# A nanobody interface on ribosomal protein S17

An arginine in a loop lent its long, positively charged side chain to a site otherwise rich in lysine, leucine and isoleucine. The target was the 30S ribosomal protein S17 from Katanobacteria, and the binder was a nanobody (VHH). All structures and binding effects described here came from computation, and none was measured.

Target sequence: MEKKTIKGKVVSTKMKNTAVLEIAIERRHPVYGKRYTKYTRIKAENLIKAKLGDMVLAVETRPLSRSKRHLITKII

Starting nanobody: EVQLVESGGGLVQPGGSLRLSCAASGRDFDPLVSGWYRQAPGKGRELVAGISYDGDNKGYADSVKGRFTISRDNAKNTLYLQMNSLRPEDTAVYYCAFRALVRGGSSWGYEKYWGQGTLVTVSS

The two are predicted to dock like this:
């Protein structure tokens, strides 16, 4: 099976071994049908010490904690 | 099953150097990210260094930056940690860790693998 890779921007590294990533999600308005971009934040394990402002690739993992379900694999 | 074998620990004087190795073996796994952790007596396990699969992205704890170098040899599935200018506070059990996709039946699972640890003692 293929792995799911997402692209995001590091917006926080204050937590131990963890980065907060900002992800752009394309959505469609349920009534009007017009496309728009929603930004959401996820927590990812940051083994490679990506820094604030970096664009990164991450993969979805089994839950590493209550709120952490991603692993950073590369800095773009 | 994936197996990790660590080596290269030992007793060294302050200012000395050691090179740790971690050989990974097993079938049907795809390593994504690897790293070294350490655990000093009475303390929690801390991330020392991490490296992306292609080796292009490396990160270090502030306490070891400039002294330690992480590297990997993907043909040998081996992770290295070169430790220079060692200090007594570097004394710890060092663990390697691999984060990998592992084939299981008809799909891939995501797994975190640890080695058994290798002791590094920095003392006069």

Numbering ran sequentially along each chain, without an antibody numbering scheme. In the starting model, binder L32 and V33 rested on target T73, while binder D54 and D56 formed salt bridges with target K74. CDR3 reached target M1, K3, E45, L47, T61 and L71. Each trial made substitutions in the current lead, the best nanobody up to that point, and was compared with it.

## CDR contacts around target T73 and L71

Trial 1, S52G+N57W+S106T, was predicted to bind far more weakly. Binder N57 had lain against target I48 and I75 and hydrogen-bonded to the I75 backbone, whereas the two serines had only grazed the target. The variant could not be placed reliably. Tryptophan may have been too bulky for the asparagine's position, although its effect was not isolated.

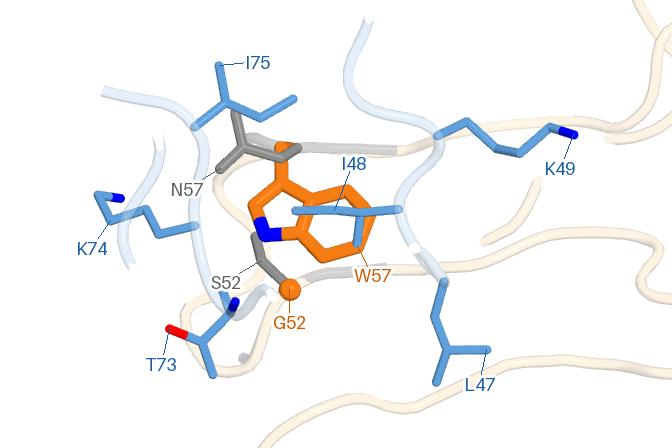
N57W+S52G is overlaid on the earlier pose near target I48, T73 and I75, with old side chains gray, new ones orange and target residues blue. Here and below, any dashes link polar atoms that lie close in one sampled model; the text counts only contacts that most of the models share.

Trial 2 introduced I51M+S52V+L101Y, and predicted binding was much weaker. Binder I51 and S52 had sat at the margin of target I48, and binder L101 had leaned on target K3. No dependable pose emerged. A branched valine or a larger aromatic ring could have crowded these spots.

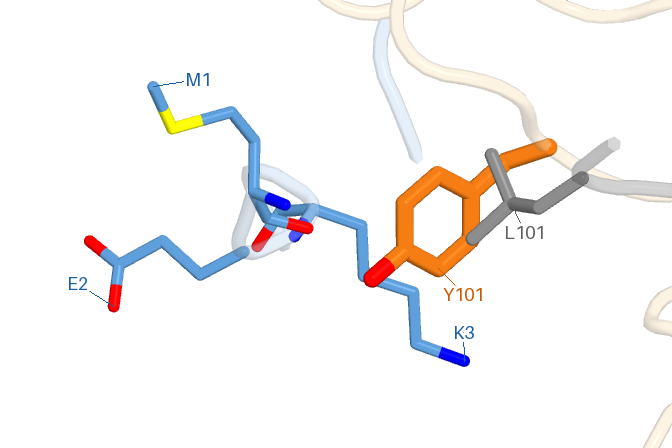
L101Y is shown on the earlier pose beside target M1, E2 and K3.

With D30I+L32T+Y110F, the nanobody of trial 3 was expected to bind far more weakly. Binder L32 had contacted target T73, binder Y110 had covered target T61 and L71, and binder D30 had scarcely reached target K3. The substitutions removed a charge, some hydrophobic bulk at position 32 and the tyrosine hydroxyl. Without a credible pose, these losses could not be weighed separately.

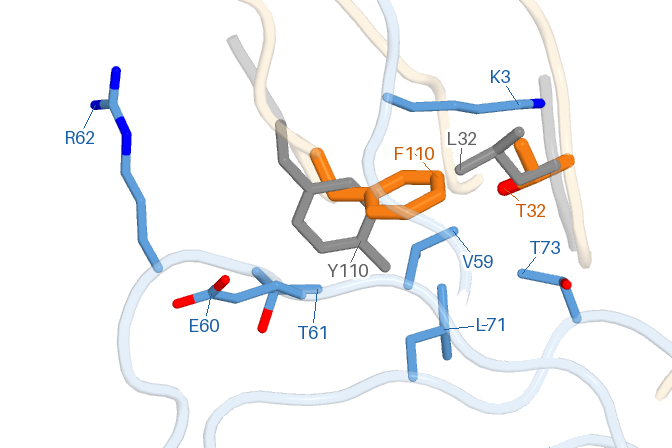
Y110F+L32T is laid onto the earlier pose near target T61, L71 and T73.

Trial 4, S52N+R99A+Y110V, was predicted to bind more tightly. Where serine had only brushed the surface, binder N52 hydrogen-bonded to the backbone of target T73. Binder A99 kept contact with target L71 but gave up the arginine's salt bridge to target E45 and its contact with target L47. Binder V110 left target L71, stayed on T61 and made a backbone-to-backbone hydrogen bond with the loop arginine, target R62.

The unchanged binder E111 also gained packing and a salt bridge with target R62. Smaller side chains may have let CDR3 settle closer to that loop, although no substitution could be credited alone. All three were carried forward in the current lead.

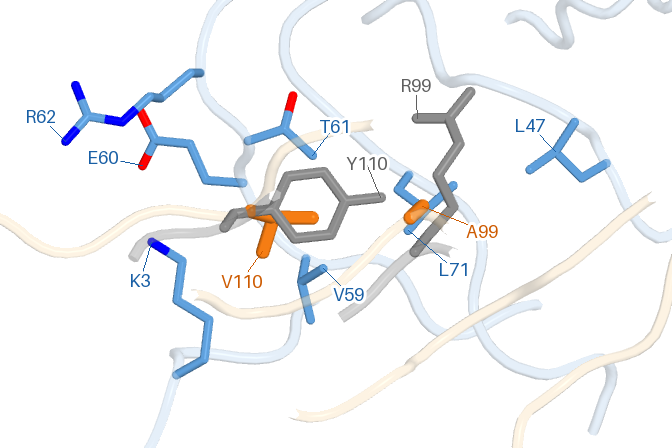
Y110V+R99A is shown with target L47, T61, R62 and L71.

## CDR2 and CDR3 beside target I48, K3 and R62

In trial 5, K58T+R103L+G109E gave weaker predicted binding. The altered positions explained little: binder residue 58 still skimmed target I48, residue 103 had no lasting contact, and residue 109 remained at the fringe of target K3 and R62. Elsewhere, binder V110 lost its backbone bond to target R62, binder L47 left target N17, and binder K65 approached the like-charged target K51. These changes suggested an unfavorable shift across the interface.

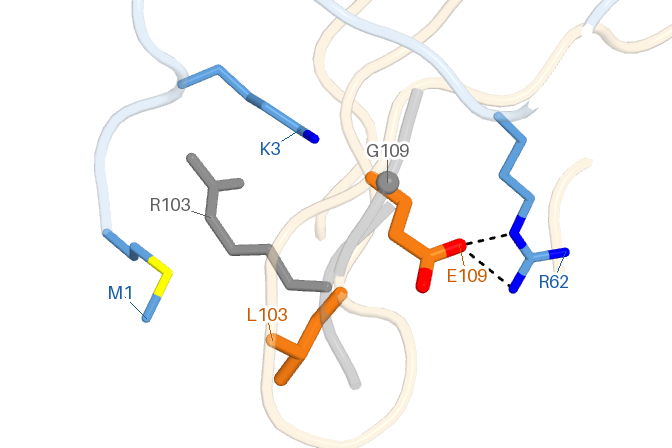
G109E+R103L is shown with target M1, K3 and R62.

Trial 6 combined K58T+S106G+S107R and was also predicted to bind more weakly. Binder S107 had hydrogen-bonded to target R62, whereas the new R107, like G106, merely grazed target M1. Replacing a hydrogen-bond partner of arginine with another positive charge was a plausible cost. Binder T58 still had only slight contact with target I48, but its presence in both this variant and the previous one left it suspect.

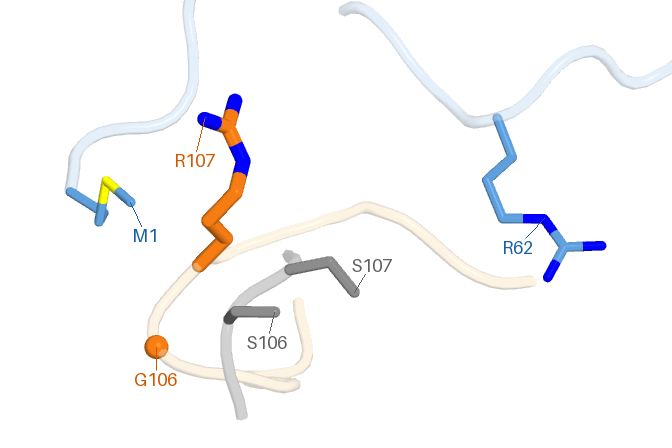
S107R+S106G is drawn beside target M1 and R62.

For L32F+N52F+N57R, in trial 7, the prediction was far weaker binding. Binder L32 had rested on target L71, and binder N52 and N57 had bonded to the backbone of target T73 and I75, respectively. The variant had no trustworthy pose. A phenylalanine side chain cannot make such a bond and arginine is much longer than asparagine, so both CDR2 links were probably disrupted.

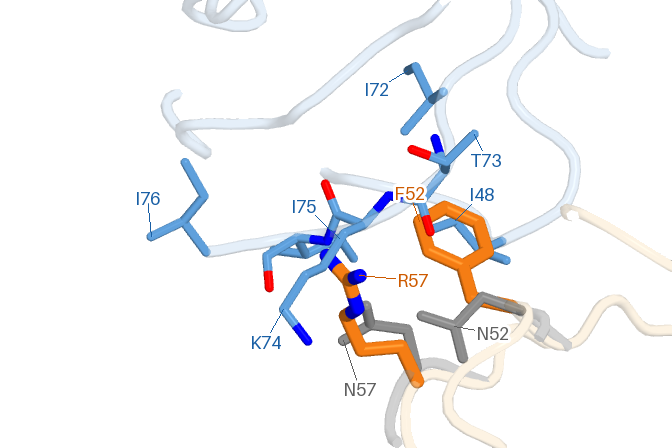
N57R+N52F is overlaid on the earlier pose near target I48, T73, K74 and I75.

Trial 8, A99P+V110Y+E111G, was computed to bind much more weakly. These binder positions had held target L71, T61 and R62, and their new contacts could not be determined. Glycine removed the carboxylate that had paired with target R62. Proline and the restored tyrosine may also have distorted the CDR3 backbone that bonded to it.

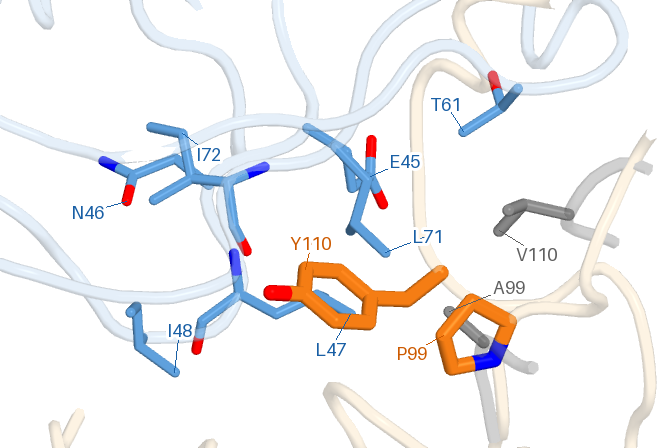
V110Y+A99P appears on the earlier pose with target E45, L47, T61 and L71.

The substitutions I51L+G59K+L101W made up trial 9 and greatly weakened predicted binding. Binder I51 and G59 had only skirted target I48, with G59 also near K49, and binder L101 had lightly touched target K3. Such sparse contacts did not explain the result, and no reliable pose was found. Lysine near target K49 or the bulk of tryptophan might have been poorly accommodated.

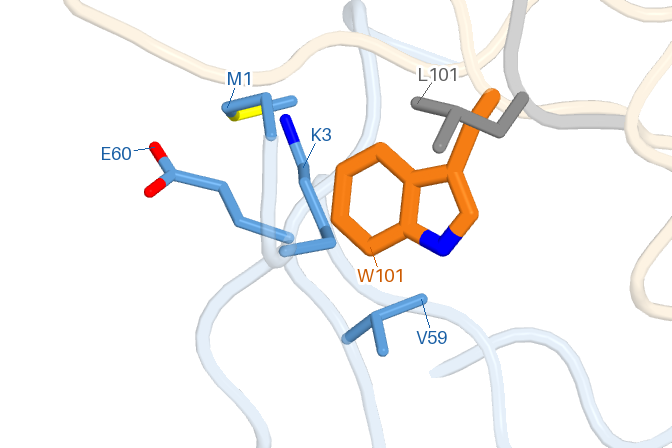
L101W is placed on the earlier pose beside target M1, K3, V59 and E60.

Trial 10 introduced D30R+G104R+G109E, and the variant was predicted to bind more tightly. Binder E109 formed a salt bridge with target K3 and lay against target R62, both of which glycine had hardly touched. Binder residue 30 stayed without a stable contact, while residue 104, previously unengaged, brought a positive charge close to target R62.

An acid between two basic residues was the most plausible benefit. However, G109E had made no such bridge in trial 5, so its contribution appeared to depend on the accompanying substitutions. The variant became the current lead with all three retained.

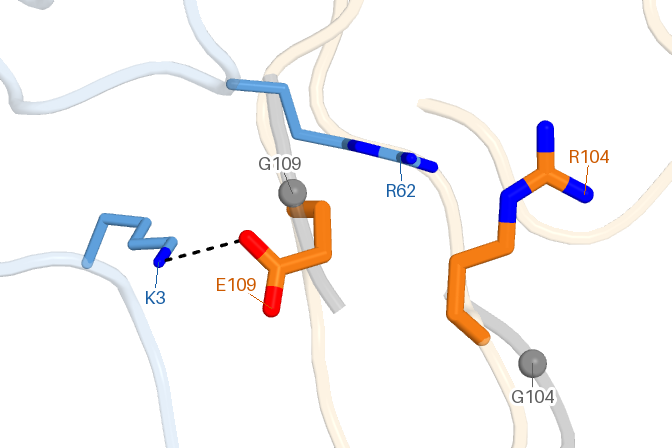
G109E+G104R is shown beside target K3 and R62.

## The hydrophobic patch at target L47, I48 and L71 and its borders

Trial 11, N57F+W108E+E111W, was expected to bind far more weakly. Aromatic rings replaced both the binder N57 amide, which had bonded to the target I75 backbone, and the binder E111 acid, which had paired with target R62. Binder W108 had made only glancing contact with target M1 and K3. The pose was unresolved, but losing the two polar links seemed the likelier cause.

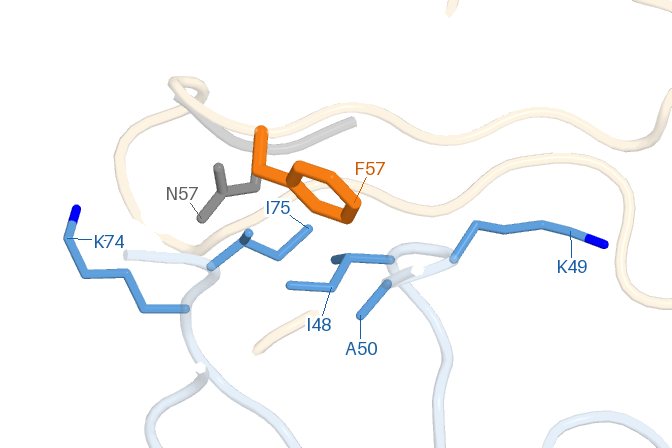
N57F is superimposed on the earlier pose near target I48, K49, K74 and I75.

In trial 12, V33L+G50S+V110L led to much weaker predicted binding. Binder V33 had nestled among target L47, L71 and T73, binder G50 had bordered target L47 and I48, and binder V110 had engaged target T61 and R62. No placement of the variant was convincing. Each substitution added only a little volume, suggesting that at least one position had little room to spare.

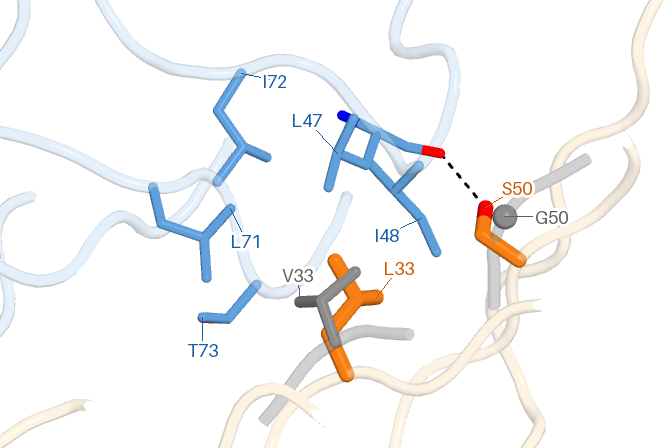
V33L+G50S is shown with target L47, I48, L71 and T73.

The N57W+G59V+E111I variant of trial 13 was predicted to bind far more weakly. As in trial 11, it lacked the side chains that had bonded to target I75 and R62, and its position was uncertain. Valine also added bulk where binder G59 had just reached target I48 and K49. Hydrophobic surface apparently did not compensate for the lost polar groups.

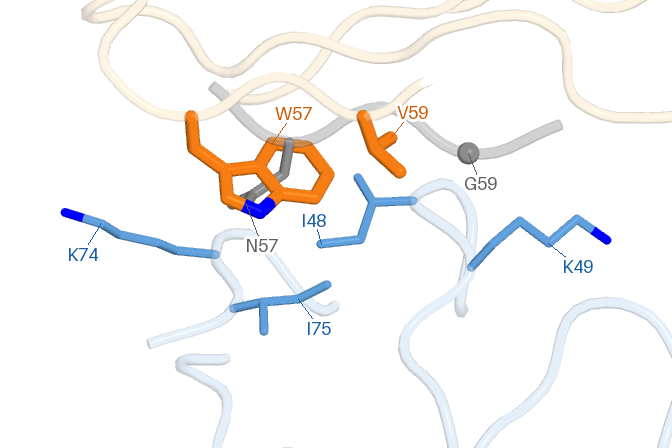
N57W+G59V is drawn with target I48, K49, K74 and I75.

Trial 14 made V33E+G50R+L101N, and modelled binding was far weaker. The nanobody adopted a different pose. Binder residue 33 left target L47, L71 and T73 for M55 and a salt bridge with K7, while binder R50 contacted target I76 and bonded to its backbone. Binder residue 101 exchanged target K3 for I6 and hydrogen bonds to the backbone of K7, A24 and E26. Charges facing the hydrophobic patch probably disfavored the original arrangement, and the new bonds did not appear to make up for it.

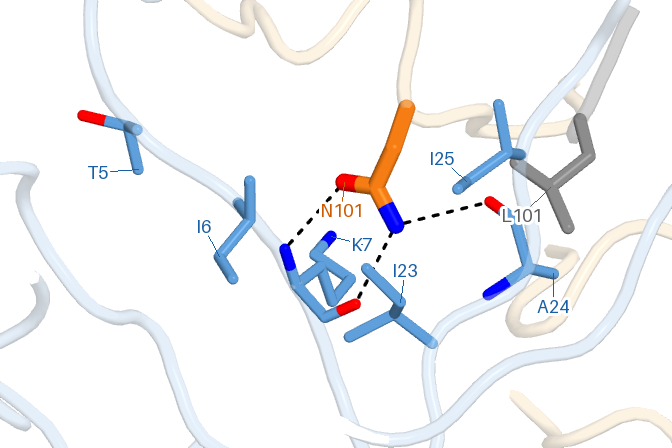
L101N is shown near target I6, K7 and A24, with the earlier binder overlaid on the variant's pose.

With V33Y+G50E+N52Q, trial 15 was predicted to bind much more weakly. No clear pose was obtained. Tyrosine may have overfilled the space of binder V33 against target L47, L71 and T73, and glutamate put a charge where binder G50 had adjoined hydrophobic residues. Glutamine kept the amide of binder N52, but its extra length could have misaligned the bond to the target T73 backbone.

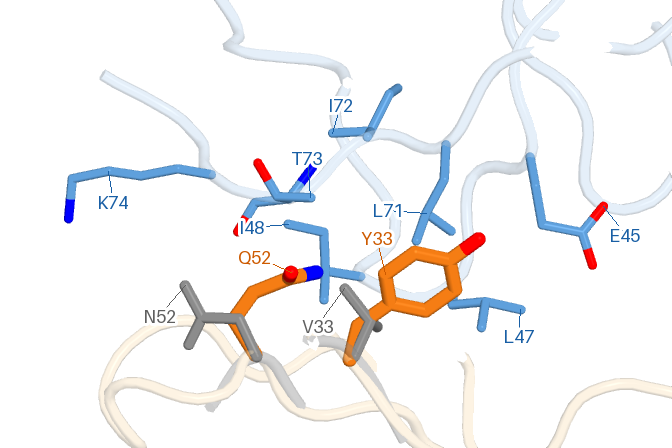
V33Y+N52Q is laid onto the earlier pose near target L47, I48, L71 and T73.

Trial 16, R30P+V110L+E111L, gave far weaker predicted binding. Binder L110 lay against target L64 and L71 instead of T61 and R62, binder L111 lost the glutamate's hold on target R62, and residue 30 stayed unengaged. Binder V33 traded target T73 for I48, and binder Y37 and N57 lost their packing against target L47 and I48, respectively. New contacts from binder L101 to target V59 and binder W108 to target K3 apparently did not offset these losses.

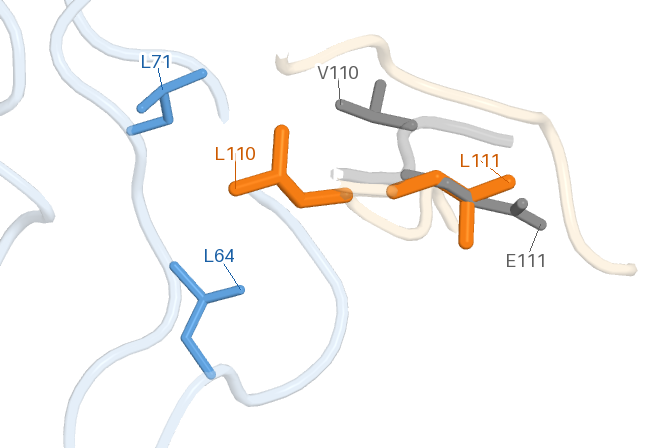
V110L+E111L is shown with target L64 and L71, with the earlier binder overlaid on the variant's pose.

## The interface as a whole

The best design was that of trial 10, carrying D30R+S52N+R99A+G104R+G109E+Y110V. It was predicted to bind far more tightly than the starting nanobody, with moderate confidence in the modelled interface.

Final nanobody: EVQLVESGGGLVQPGGSLRLSCAASGRDFRPLVSGWYRQAPGKGRELVAGINYDGDNKGYADSVKGRFTISRDNAKNTLYLQMNSLRPEDTAVYYCAFAALVRRGSSWEVEKYWGQGTLVTVSS

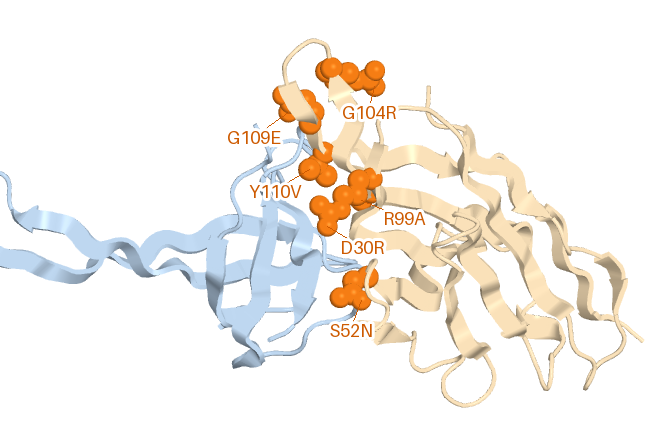
The whole final complex is shown with the target pale blue, the binder pale orange and side chains that differ from the start as orange spheres.

The predictions favored compact hydrophobic side chains at the center: binder L32, V33 and A99 over the patch formed by target L47, L71 and T73, and binder V110 on target T61, with its backbone bonded to R62. In CDR2, they favored short amides at binder N52 and N57, which bonded to the backbone of target T73 and I75. Acids suited the basic border, with binder E109, E111 and the unvaried D56 paired with target K3, R62 and K74, respectively. Binder Y37 and K112, also unvaried, supplied a hydrogen bond and a salt bridge to target E45.

Because substitutions always came in groups, preferences at single positions remained inferences. Within that limit, the predictions favored avoiding added bulk or charge at binder positions 33, 50 and 59, aromatic rings at 101, side chains larger than valine at 110, and any loss of the two CDR2 asparagines or of binder E111 opposite target R62.